Designing a minibinder against a cupredoxin family protein

The target is a cupredoxin family copper-binding protein from Alphaproteobacteria, or possibly one domain of it.

Target sequence: MPASLPPQRHRAGRRAAPLLALLFILAGGPEARSADPVVVHIDNFTFGPDTITVAPGTAVTWINGDDIPHTVVAKDRLFRSKALDTEDRYTFVFTQPGKYPYFCSLHPHMTGTVVVTGPAG

Starting binder, 70 residues: SNNADVEFSYEYLRTYKPFKKKVKAALAAGDPEGAELQKELDKFDDVMSSGKATKDEMKAALEKMKKLLQ

Modelled complex:
């Protein structure tokens, strides 16, 4: 029956060494990330905020709150989402300084800009 | 115009959501057509998110999806 498996004596000994594991510090502290996540809401055919400024390494998440599908498409095509249904999300991490105008390809007058400032990593 | 954009958006909504449901149902049922429907969904998404498609190209993609939905 236990040809090759179970009676592994146990994760224990080895795992139990883990008195230290019980000491893992959950002090996430403010250093958990290099930058806080930023959210852009899509509501009433508008990106809100329509312009944001972030540091390199920032994850930006778009969340569609409209009943109509929308997209997030960079003018330079660096990033592009699929159609986002209601409550769908799209995330992109910006690493290079610059200005990144974008729009909804389904509603091209819906526009926004991400400005990334600071030295590239 | 604004009216045309609004009408396109609602036609999109009435077509896209049901089509996604059809694809998911076909895949879940093991229907051989499911993979082909998924490919068509991917093509549609690419057109709509390309940033380079004209309104006529987007309308044509929507019409194709409507035919696949029936």

The site is mostly loops. It combines a nonpolar patch (target I68, P69, A83 and L106, beside H107) with basic residues (R77, R80, K82) and acidic ones (D67, D85, D88). The starting binder lays its first helix across the patch and toward target D85, while its second helix meets target R77, R80 and S105.

Every structure and binding outcome here comes from computation rather than experiment. Each trial makes one or more substitutions in the binder and is compared with the running best.

Trial 1. Applied together, Y16R, S49G and M58R are predicted to be detrimental to binding. Beforehand, binder Y16 rests on target A83, S49 hydrogen-bonds to target R80, and M58 in the third helix grazes target S105 and L106. The variant cannot be placed reliably, so its contacts are unknown. Losing a ring, losing a hydroxyl or adding positive charge could each matter, and none can be singled out.

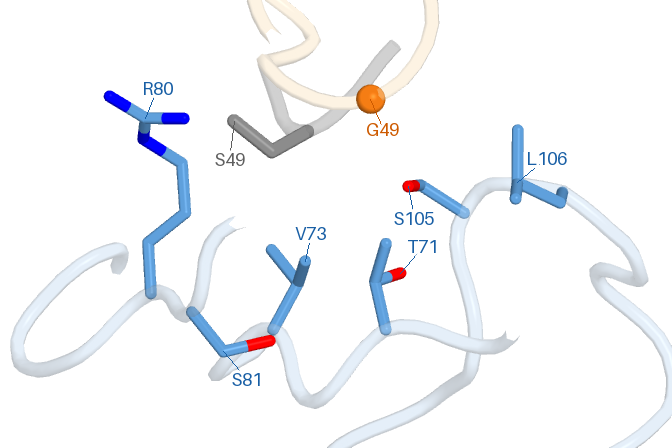
S49G near target R80, S81 and S105, with the old side chain in gray, the new one in orange and target residues in blue. Each close-up shows one of several predicted models, with close polar atoms joined by dashes; the discussion ignores those that don't recur across predictions.

Trial 2. K20R likely disfavors complex formation. Binder K20, in the first helix, forms a salt bridge with target D85. Arginine keeps the charge in a larger, flatter group, but the model finds no dependable pose, leaving the cause unclear. The starting design remains the running best.

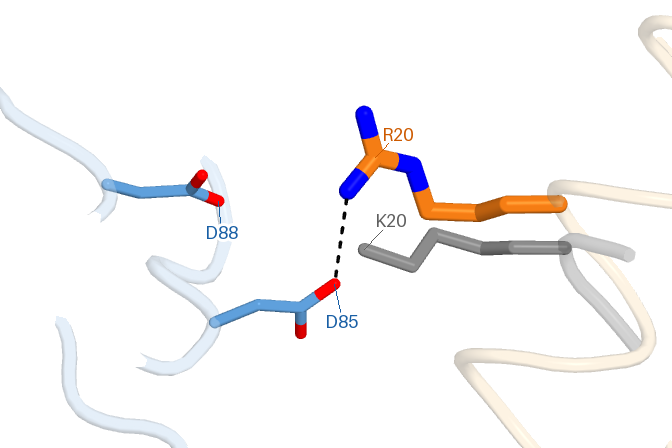
K20R with target D85 and D88.

Trial 3. The thing to know about L13N is that it is predicted to leave the interaction about the same. Binder L13, in the first helix, lies against target P69. Asparagine is similar in size but polar, and its contacts are unknown because the variant's placement is uncertain. This is only weak evidence of tolerance, and leucine stays.

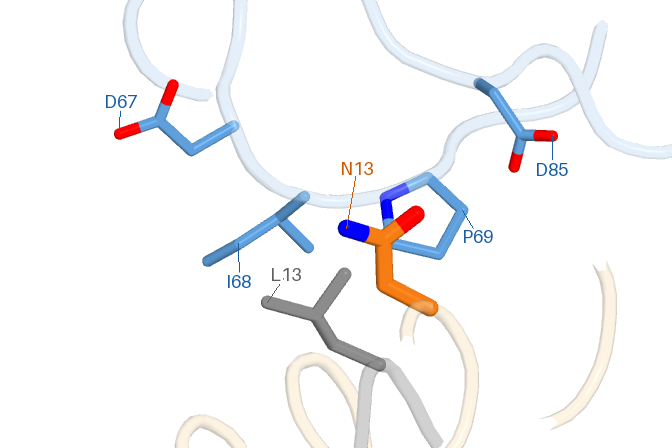
L13N beside target D67, I68, P69 and D85.

Trial 4. Applied to this binder, D46Q is predicted to be detrimental to binding. Binder D46, in the second helix, holds target R80 through a salt bridge and a backbone hydrogen bond. No trustworthy pose emerges for the variant, but glutamine has no charge, so losing the ion pair is a plausible cause. Aspartate is kept.

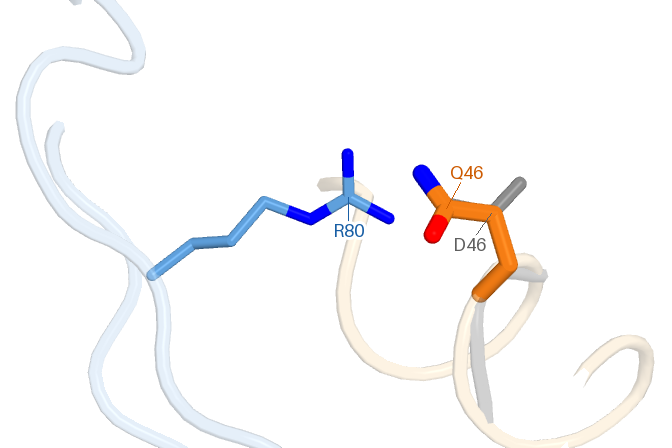
D46Q and target R80, with the variant laid onto the earlier pose.

Trial 5. K52R likely leaves complex formation essentially unaffected. Binder K52 sits in a loop against target R77, bringing like charges together. Arginine keeps both the contact and the presumed repulsion, which fits the unchanged outcome. It is not carried forward.

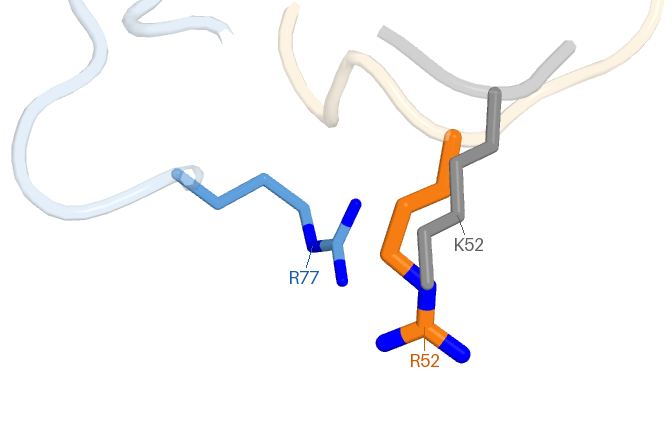
K52R next to target R77.

Trial 6. The thing to know about Y10D, R14Y and Y16W is that together they are expected to strengthen the interaction. All lie in the binder's first helix. Position 10 goes from resting on target I68 to merely brushing it, and position 14 has no lasting contact before or after. W16 keeps the contact with target A83 and extends to D85, as a larger ring can.

Elsewhere, binder D5 meets target H107, F8 meets target L106, and the salt bridge to target D85 passes from K20 to K17. No substitution can take sole credit, and all three enter the running best.

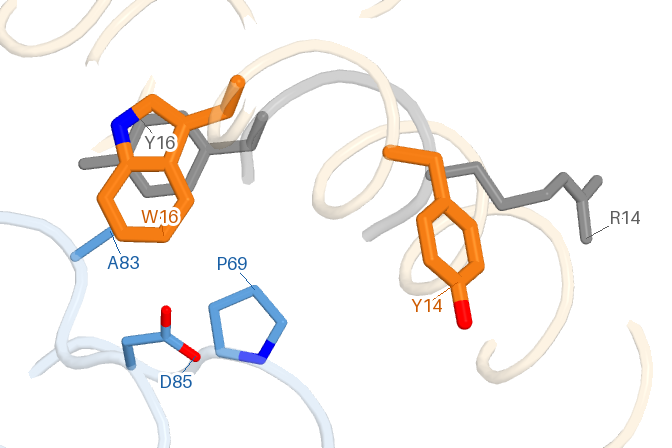
Y16W and R14Y with target P69, A83 and D85.

Trial 7. Applied to this binder, D5N is predicted to be detrimental to binding. This residue, in the binder's opening loop, loses its charge and moves from target H107 to P108. Binder K20 regains its salt bridge to target D85, and S49 settles against target R80. However, F8 leaves target L106, L13 leaves target P69, and D46 loses its backbone hydrogen bond to target R80. These losses may outweigh the gains, and D5 stays.

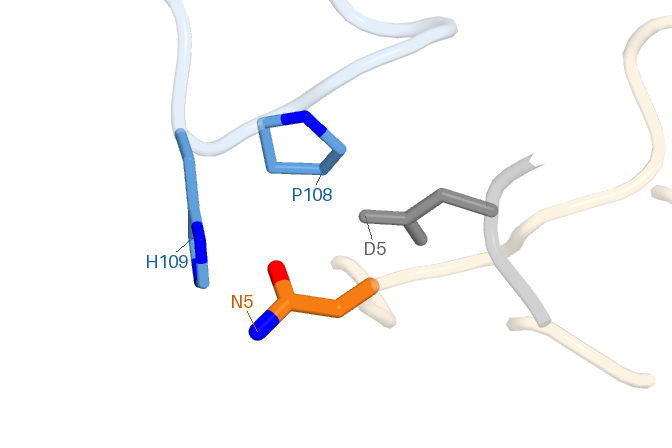
D5N near target P108 and H109, with the old binder laid onto the new pose.

Trial 8. The combination of L13Y, S49N and K55L likely disfavors complex formation strongly. In the running best, binder L13 touches target P69, S49 hydrogen-bonds to target R80, and K55 in the third helix skims target L106. The variant has no reliable pose. Larger side chains at 13 and 49 might crowd the interface, but their effects cannot be separated from that of K55L.

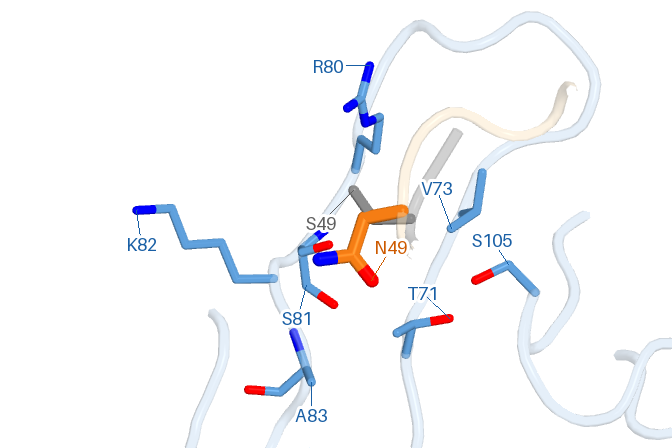
S49N near target R80, S81 and K82, with the variant laid onto the earlier pose.

Trial 9. The thing to know about Y12F is that it is predicted to strengthen the interaction. This first-helix ring lies against target P69, A83 and L106 both before and after. Removing its hydroxyl plausibly suits such nonpolar surroundings, since burying a polar group without a partner is costly. Although binder D46 and S49 lose their backbone hydrogen bonds to target R80, F12 joins the running best.

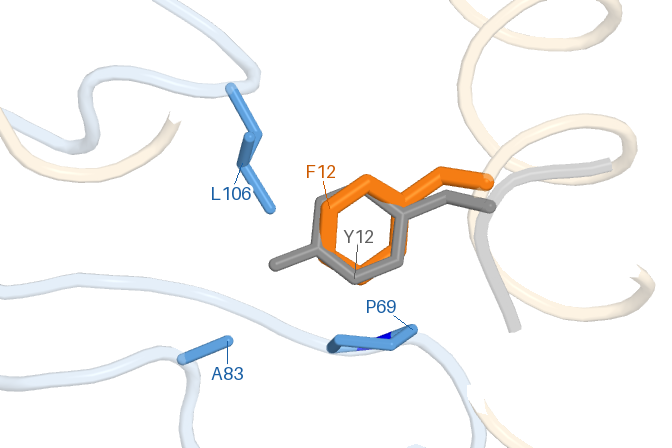
Y12F against target P69, A83 and L106.

Trial 10. Applied to this binder, V47F is predicted to be beneficial for binding. Neither valine nor phenylalanine at this second-helix position keeps any contact with the target, yet binder S49 recovers its backbone hydrogen bond to target R80. The effect may be indirect, perhaps through packing within the binder. F47 is carried forward.

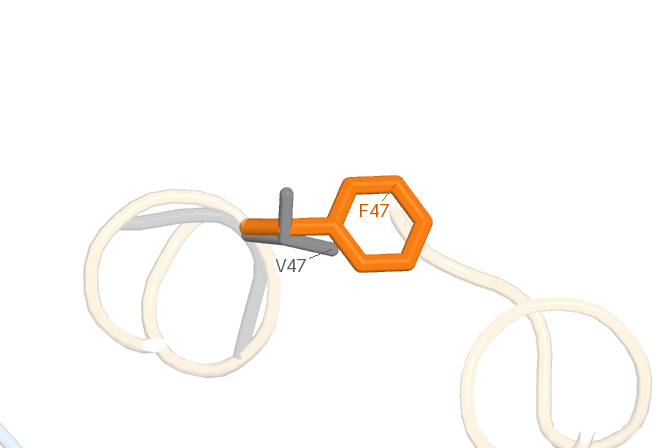
V47F, with no target residue close enough to be drawn.

Trial 11. K17Y likely disfavors complex formation by a wide margin. Binder K17, in the first helix, lies against target D85 and forms a salt bridge with it. Tyrosine keeps the contact and offers a hydrogen bond instead, while binder D5 gains one to target H109. Neutral hydrogen bonds apparently cannot replace the charge pair, so lysine stays.

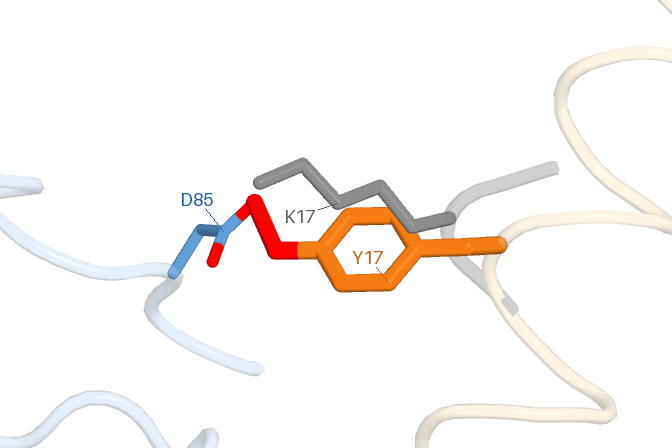
K17Y with target D85.

Trial 12. The thing to know about L13D is that it is expected to weaken the interaction. Leucine rests on target P69, whereas aspartate only grazes D67, I68 and P69. Binder F12 also loses contact with target A83, K17 stops lying against target D85, and S49 loses its backbone hydrogen bond to target R80. Since uncharged asparagine made little difference in trial 3, the likelier problem is a negative charge near target D67 and D85. Leucine is retained.

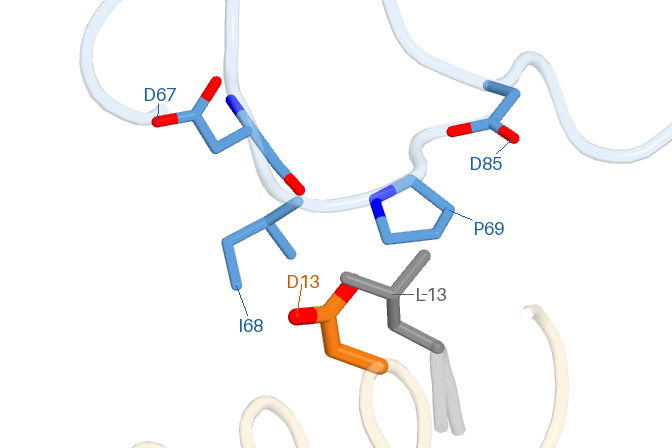
L13D among target D67, I68, P69 and D85.

Trial 13. Applied to the running best, which now includes F12 and F47, D5N is predicted to be highly beneficial for binding. The residue trades faint contacts with target H107 and H109 for faint ones with F103 and P108, and the pose shifts. Binder E7 now lies against target H107, F8 forms a backbone-to-backbone hydrogen bond with target L106, and L13 reaches target I68. Binder S9 gives up target I68 and H107, and F12 leaves target P69.

The gain seems to come from this rearrangement more than from asparagine's own contacts. The same substitution fared worse in trial 7, so its effect depends on the surrounding sequence. N5 enters the running best.

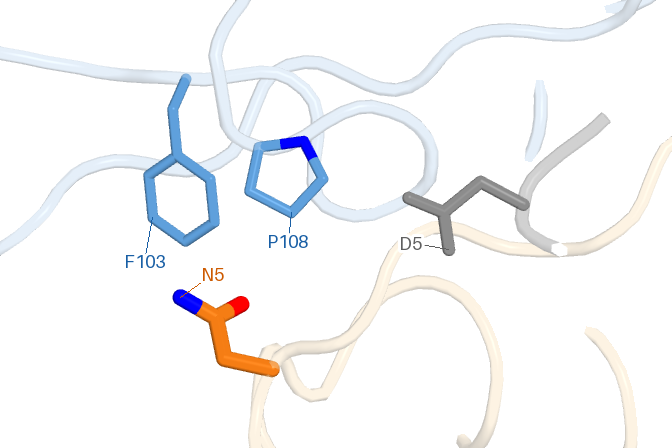
D5N near target F103 and P108, with the old binder laid onto the new pose.

Trial 14. Together, F8L, S49L and S50D likely disfavor complex formation strongly. Binder F8 both touches and hydrogen-bonds to target L106, S49 does the same with target R80, and S50 has a backbone hydrogen bond to target R77. The variant cannot be positioned with confidence. It removes a ring and both serine hydroxyls at once, so the cause is unresolved and the running best stands.

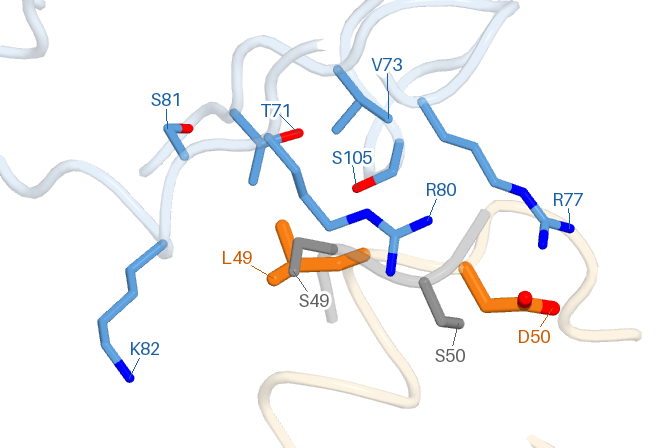
S49L and S50D near target R77, R80 and S81.

Trial 15. The thing to know about S49Y is that it is predicted to weaken the interaction greatly. Tyrosine spreads over target R80, S81 and K82 but loses serine's hydrogen bonds to R80. Binder D46 also loses its salt bridge and backbone hydrogen bond to that arginine, although Y14 gains a contact with target D67. The ring probably disrupts a polar arrangement that a small hydroxyl side chain supports. Serine stays.

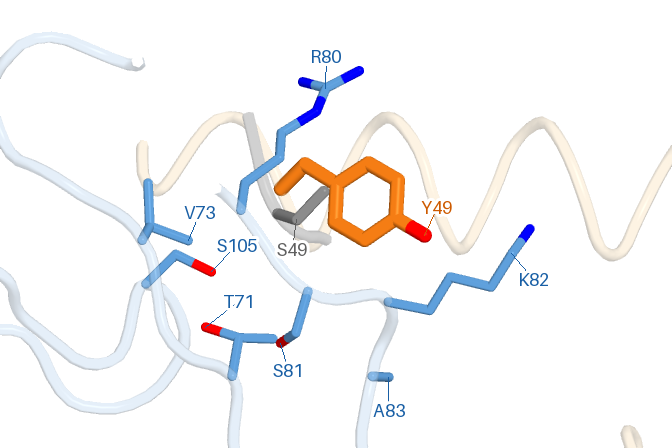
S49Y beside target R80, S81 and K82.

Trial 16. Applied to this binder, N5Q is predicted to be roughly neutral for binding. Asparagine skims target F103 and P108, while the longer glutamine hydrogen-bonds to the backbone of target S105. Binder Y14 meanwhile loses a hydrogen bond to target D67, which may offset that gain. N5 is kept.

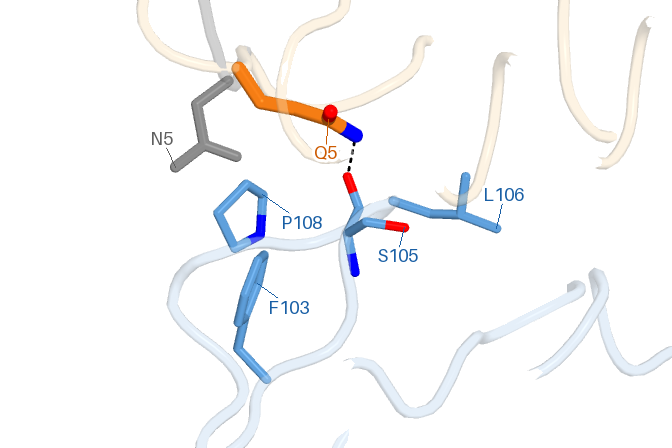
N5Q with target F103, S105, L106 and P108.

Trial 17. D45A likely disfavors complex formation to a large degree. Binder D45, in the second helix, only brushes target K82 and A83, and alanine brushes A83 alone. Binder D46 and S49 both lose their backbone hydrogen bonds to target R80. Aspartate may help position this helix beside the basic residues, though its own light contacts do not explain so large an effect. It stays in place.

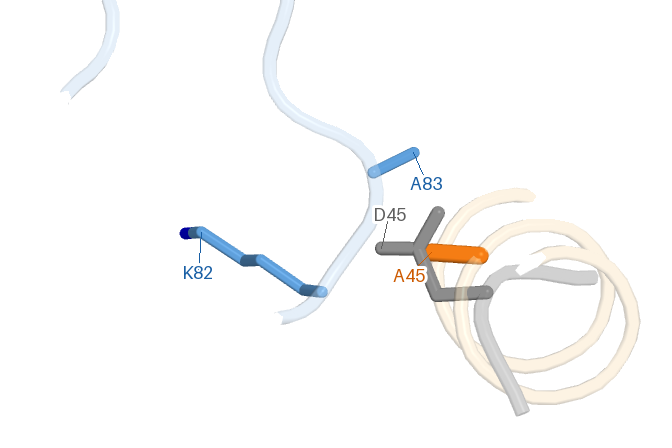
D45A near target K82 and A83.

Trial 18. The thing to know about E7D is that it is expected to weaken the interaction sharply. Binder E7, in the opening loop, lies against target H107, but the shorter aspartate keeps no contact and the pose shifts. Binder F8 loses both its hydrogen bond and its packing with target L106, and L13 leaves target P69. New contacts from F12 to target P69 and from K20 to target D85 apparently fail to compensate. Because the charge is unchanged, reach seems to be what matters, and glutamate stays.

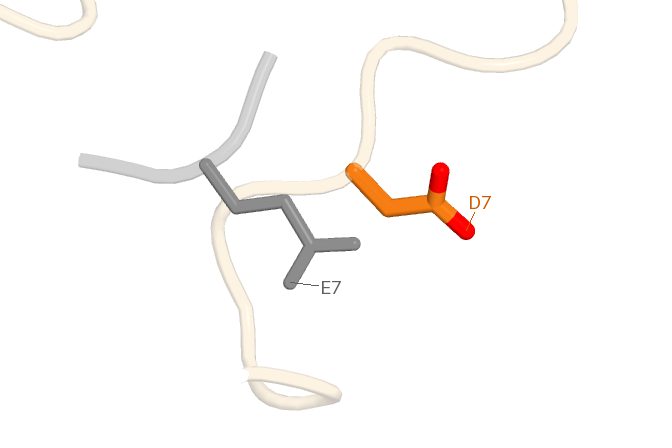
E7D with the old binder laid onto the new pose and no target residue close enough to be drawn.

The best design overall comes from trial 13 and carries D5N, Y10D, Y12F, R14Y, Y16W and V47F. It is predicted to bind far better than the start, and its interface is modelled with confidence.

Final sequence: SNNANVEFSDEFLYTWKPFKKKVKAALAAGDPEGAELQKELDKFDDFMSSGKATKDEMKAALEKMKKLLQ

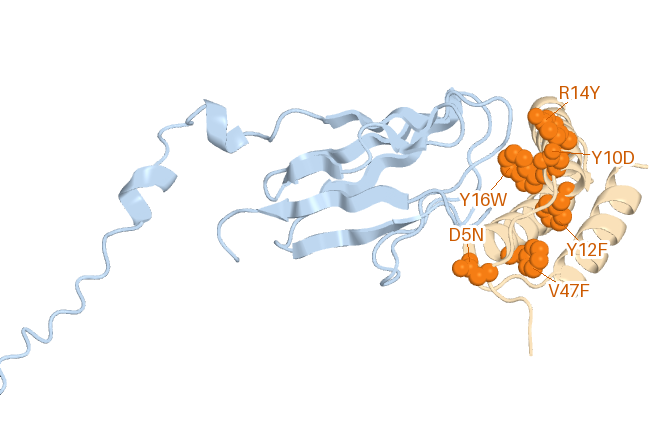
The final complex, with the target in pale blue, the binder in pale orange and side chains that differ from the start as orange spheres.

Against this target, the predictions favor nonpolar coverage of the central patch, flanked by matched charges. Binder F8, L13, Y14, W16 and M48 cover target I68, P69, A83 and L106, though most of these side chains were not tested alone. On the acidic side, position 17 needs a positive charge for target D85, and K20 pairs with target D88. On the basic side, target R80 is best served by an acid at 46 and a small hydroxyl at 49, with aspartate kept at 45.

In the opening loop, the predictions favor glutamate at 7 to reach target H107 and, in the final sequence context, a neutral amide at 5. They also prefer phenylalanine at 12 and 47, although neither is a main contact in the final model. They argue against a negative charge at 13, bulk at 49, a shorter side chain at 7, and removing the charge at 17, 45 or 46.